Side-chain substitutions in a nanobody directed at a prolyl isomerase

The target is a eukaryotic peptidyl-prolyl cis-trans isomerase, an enzyme that speeds rotation about the peptide bond preceding proline. None of the binders here has been made or assayed; all structures and binding effects are predictions.

Target sequence: MFGPTATASHVLVKDRARAEALKAEIEADVAGGAPLRAKFARVAEQHSTCPSAKKGGELGAFKPGQMVKEFDAVVFSGEIGAVLGPVDTQFGSHLILVTDREEAKK

Starting nanobody: EVQLQASGGGLVQPGGSLRLSCAASGISFRINVMSWYRQAPGKQREVVATIFDDGSTNYQDSVEGRFTISRDMAKNTVYLQMNSLKPEDTAVYFCNAIILEDGFRQYWGQGTQVTVSS

Modelled complex:
Amino acid sequence: MFGPTATASHVLVKDRARAEALKAEIEADVAGGAPLRAKFARVAEQHSTCPSAKKGGELGAFKPGQMVKEFDAVVFSGEIGAVLGPVDTQFGSHLILVTDREEAKK
Amino acid sequence: EVQLQASGGGLVQPGGSLRLSCAASGISFRINVMSWYRQAPGKQREVVATIFDDGSTNYQDSVEGRFTISRDMAKNTVYLQMNSLKPEDTAVYFCNAIILEDGFRQYWGQGTQVTVSS
């Protein structure tokens, strides 16, 4: 495997205002001691409109270009272990959590 | 594995028509969005027309009224009817599919060349 890969989860909701409210909820709970990955997964299960909701928002591993442009850009440049977004796509607004990223090997 | 096969390109005179087809195979889940993109020499790939799973459509301003996107649900095939073609429509045309249940993935077909010669 020589190209970069990323592993991420997301929460997809209808509009940006909802995404911002959920982001604030996750960040507040994490600041209060909640485990980030568990809280993000619960929010995805409860609120995400994507079928990945049943897996806590998990999308698995992917390479650049396998997601829509706006999502892809955030995943391959964003901070691992932070709630990223909201990112708007034709499907709504996304919160994104990158859980792993492997750099390209020479 | 999902594969998209685009066809129907060719050489036409200005004012002519072409119909592009894009057939999807290896589909395990409903395709949520299908689009046609084009890329002219030296330019970035741009979306031309999109059809959603509810049947709604969206077009780039420069092709609206001339191009019609449609699909055949039984064949998992999307079409682009291109009428009143102009030299500026010359490009490689690509089809694209997005499937939410496949981990929110997009898929591309190989391009088909459309050339409108003056």

Numbering runs sequentially along each chain, without an antibody scheme. The site on the target includes strand residues H10, L12, L59 and H94, helical residues P51, K54, K55 and F71, and loop residues C50, G65 to V68, Q90 and F91. The starting nanobody, which is the initial lead, meets it mainly through CDR3.

If the binder undergoes I98V, its complex with the target is predicted to form more readily. This CDR3 residue rests against target F91 both before and after losing a methyl group. The contacts do not explain the gain, though valine may fit more comfortably. This candidate becomes the current lead.

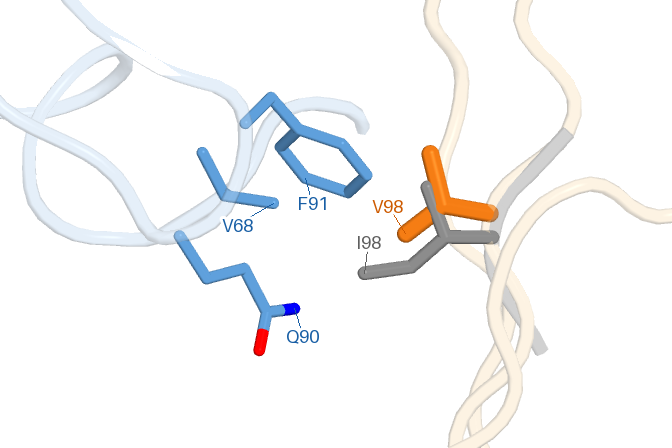
I98V beside target V68, Q90 and F91, with the old side chain gray, the new one orange and target residues blue. Each close-up shows one of several predicted models, with close polar atoms joined by dashes; only those that persist from model to model count as bonds in the text.

In our computational screen, T50H+F104P is predicted to strengthen binding. In CDR2, T50 grazes target Q90, while histidine finds no steady partner. In CDR3, proline gives up target H10 but keeps M67, V68, F71, F91 and H94, and adds a backbone hydrogen bond with V68. Binder V98 also gains target V68, and binder L100 gains L12. Proline may stiffen the loop favorably, although neither substitution is isolated. Both are carried forward.

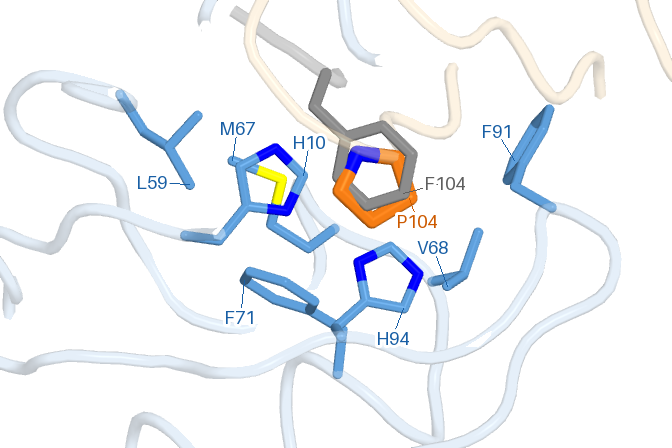
F104P with target H10, L59, M67, V68, F71, F91 and H94.

Our model suggests that F29W hinders recognition of the target. The CDR1 phenylalanine lies against target P51, whereas tryptophan holds no lasting contact, perhaps because its larger ring cannot settle there. The current lead stands.

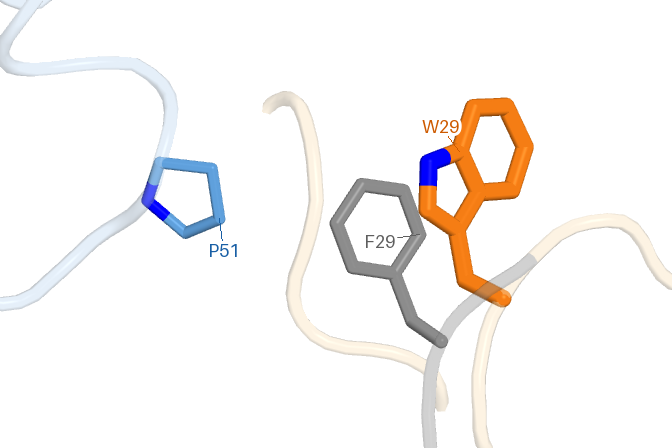
F29W near target P51.

With D102S+P104G, the complex is expected to form far less readily, and the candidate is dropped. In the current lead, D102 makes a salt bridge with target K55, and P104 sits among the nonpolar side chains around target M67. The candidate has no reliable docked structure. Lost charge, lost packing and a more flexible CDR3 could each contribute.

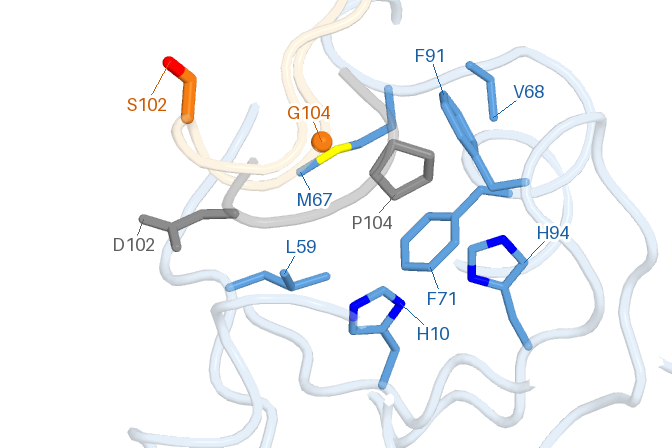
P104G and D102S with target H10, L59, M67, V68, F71, F91 and H94.

P104F+Q106S is predicted to weaken binding greatly and is not kept. Phenylalanine regains target H10 but loses the backbone bond with V68. Serine at CDR3 position 106 retains the backbone pairing with target Q66, but lacks glutamine's hydrogen bonds to the G65 and M67 backbone and its contact with V68. Weaker anchoring along this target loop may be responsible.

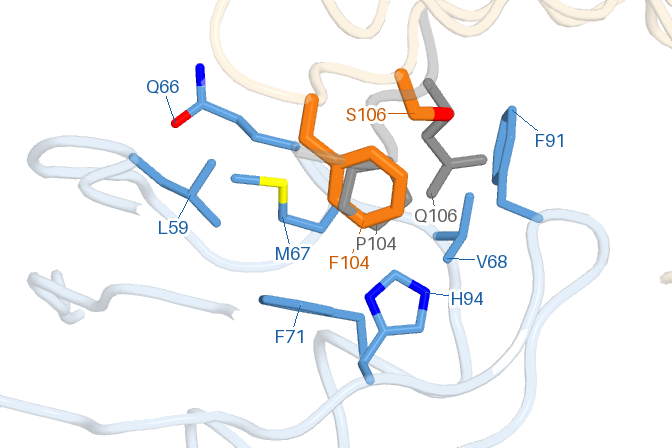
P104F and Q106S with target L59, Q66, M67, V68, F71, F91 and H94.

The model suggests that G103Y+P104M hinders recognition, so the current lead remains. Binder G103 only brushes the target, while tyrosine hydrogen-bonds to target K55 and leans on L59. Methionine reaches target H10 and L59 but loses F91 and V68, including the backbone bond. The new contacts apparently fail to compensate.

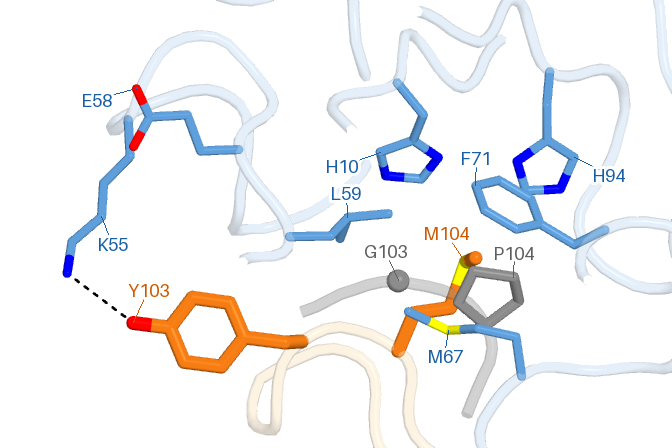
P104M and G103Y with target H10, K55, E58, L59, M67, F71 and H94.

If the binder undergoes R105K, the complex is computed to form less readily. Both side chains at this CDR3 position lie against target M67, but only arginine hydrogen-bonds to the backbone of L59. Positive charge alone seems insufficient, and arginine stays.

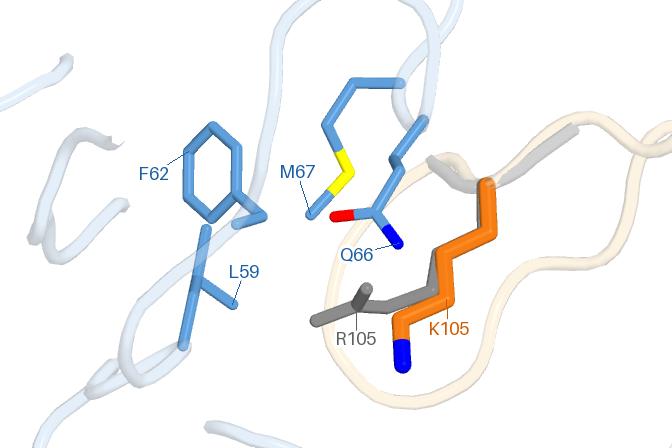
R105K with target L59, F62, Q66 and M67.

In the screen, R105T is predicted to weaken binding. The short threonine loses the bond to target L59 and merely skims Q66 and M67. Taken with lysine, this points to a need for arginine's reach and hydrogen-bonding tip. The current lead is unchanged.

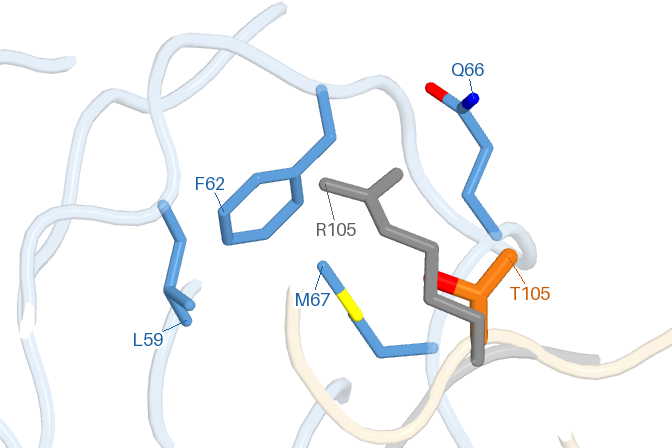
R105T with target L59, F62, Q66 and M67.

Our model suggests that V98W+Q106L severely hinders recognition, and both substitutions are discarded. No dependable binding arrangement emerges. Tryptophan may crowd the space valine occupies against target V68 and F91, and leucine cannot supply glutamine's side-chain hydrogen bonds to the target backbone. Their separate effects are unknown.

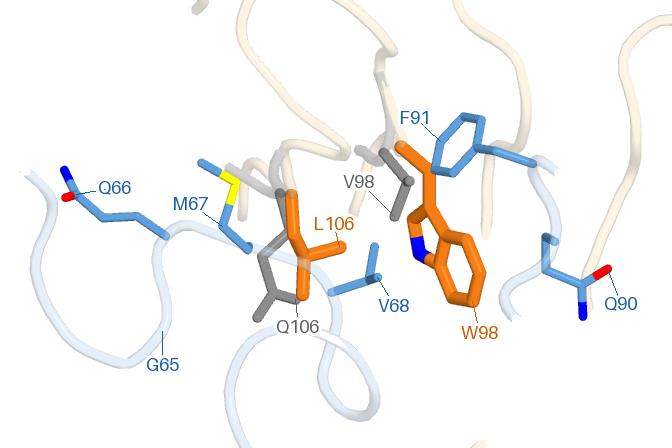
Q106L and V98W with target G65, Q66, M67, V68, Q90 and F91.

With N32D+E101D, the complex is expected to form less readily. Aspartate at CDR1 position 32 keeps asparagine's contact with target F91 and adds a hydrogen bond to Q90. Either acid at CDR3 position 101 only grazes target C50, P51 and S52. These contacts do not account for the decline, and the pair is set aside.

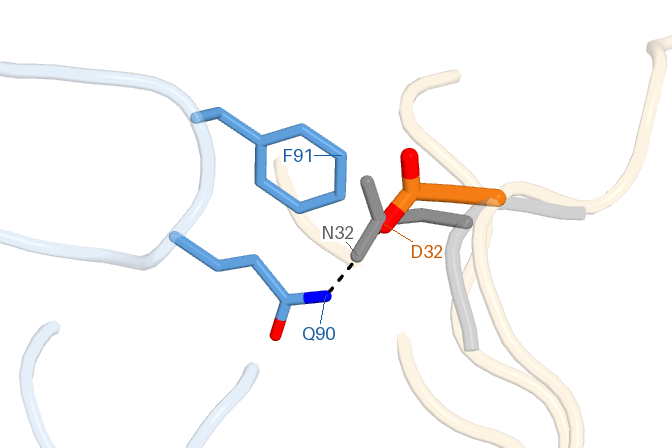
N32D beside target Q90 and F91.

L100V is predicted to weaken binding greatly. In the current lead, this CDR3 leucine spans target L12, C50, P51 and F91, whereas valine reaches only F91. The shorter side chain probably leaves a nonpolar surface poorly covered, and leucine is retained.

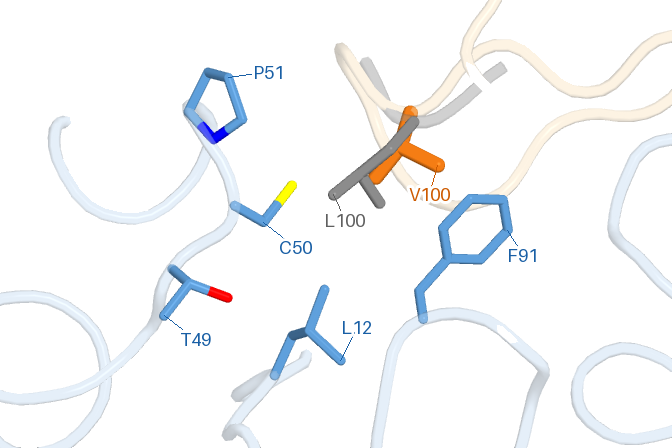
L100V with target L12, T49, C50, P51 and F91.

The model suggests that N32D+G103I severely hinders recognition, leaving the current lead in place. The candidate cannot be positioned with confidence. Binder N32 previously rests on target F91, and G103 passes close to target H10, C50, L59 and M67. Because D32 still permits docking when paired with E101D, a poorly accommodated isoleucine is the likelier cause, though it is not tested alone.

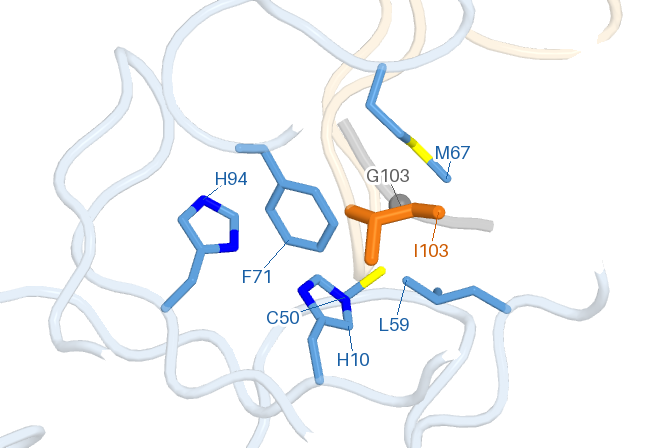
G103I laid onto the earlier design's pose, with target H10, C50, L59, M67, F71 and H94.

If the binder undergoes V33S+D102N, the complex is predicted to form more readily. In CDR1, valine's glancing contact with target Q90 gives way to serine resting on F91, which binder F52 of CDR2 now also touches. Asparagine replaces the salt bridge to target K55 with a hydrogen bond, while binder L100 loses target L12, C50 and P51. Closer seating around F91 may outweigh those losses, but the credit cannot be divided. This candidate becomes the current lead.

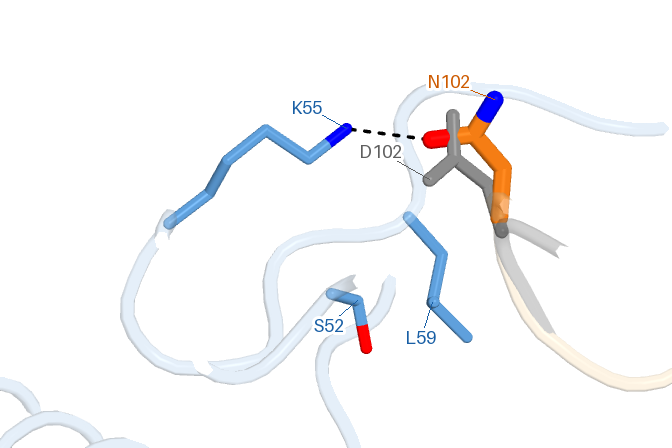
D102N with target S52, K55 and L59.

In the screen, V98F is predicted to weaken binding. Phenylalanine keeps target V68 and F91 and adds Q90, and binder L100 recovers target L12 and C50. However, binder S33 and F52 both lose F91. The ring plausibly displaces these neighbors, consistent with a preference for a small residue here. Valine stays.

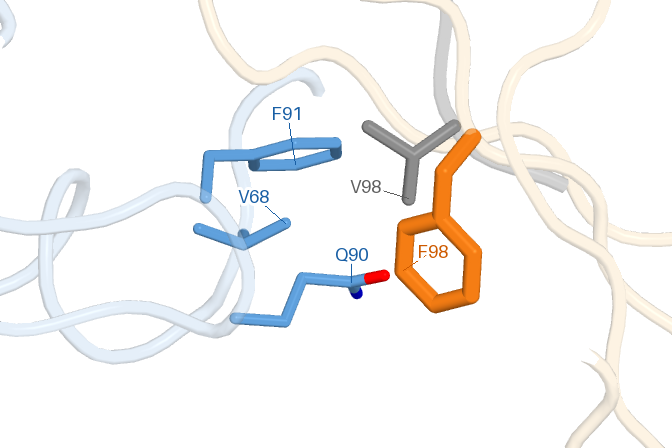
V98F with target V68, Q90 and F91.

Our model suggests that S33N hinders recognition. Asparagine trades serine's contact with target F91 for a hydrogen bond to Q90. Close packing on the aromatic ring appears to be worth more than this polar link, and the current lead is kept.

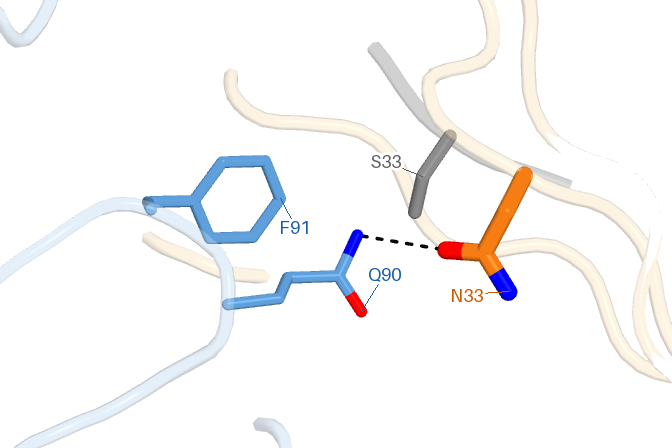
S33N beside target Q90 and F91.

With L100W, the complex is expected to form far less readily. Leucine lies against target F91, whereas the tryptophan variant yields no trustworthy placement and is dropped. Alongside the valine result, this suggests a space suited to leucine's size and shape.

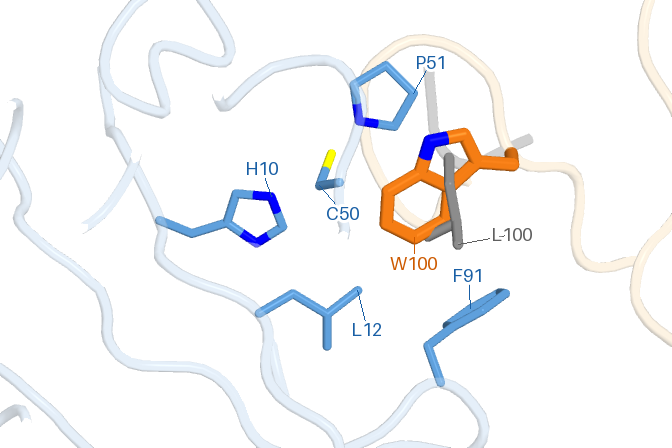
L100W with target H10, L12, C50, P51 and F91.

The best design overall carries V33S+T50H+I98V+D102N+F104P. Its modelled interface is confident, and it is predicted to bind far better than the starting nanobody.

Final nanobody: EVQLQASGGGLVQPGGSLRLSCAASGISFRINSMSWYRQAPGKQREVVAHIFDDGSTNYQDSVEGRFTISRDMAKNTVYLQMNSLKPEDTAVYFCNAVILENGPRQYWGQGTQVTVSS

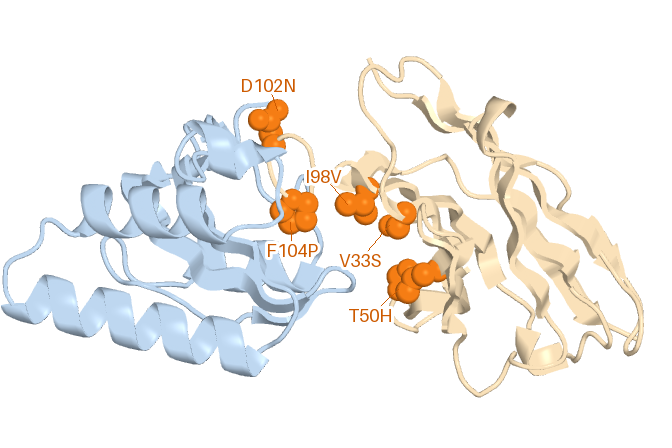
The final complex, with the target pale blue, the binder pale orange and side chains differing from the start as orange spheres.

The predictions favor a binder that surrounds target F91 with closely fitting side chains: N32, S33, F52, a small V98 and a medium-sized L100. They favor proline at binder position 104, set against target M67, V68, F71, F91 and H94 and preceded by glycine, although both positions are varied only in combinations. Arginine at 105 and glutamine at 106 supply hydrogen bonds to the target backbone at L59 and from G65 to M67. At the edge, binder E101 forms a salt bridge with target K54, and neutral N102 suffices to engage K55.

The predictions disfavor aromatic bulk at binder positions 98 and 100, valine at 100, tryptophan at 29, and changes that sacrifice the bonds to the target backbone. Neither candidate that adds a hydrogen bond to target Q90 is predicted to benefit, which suggests that fit around F91 deserves priority over extra polar contacts there.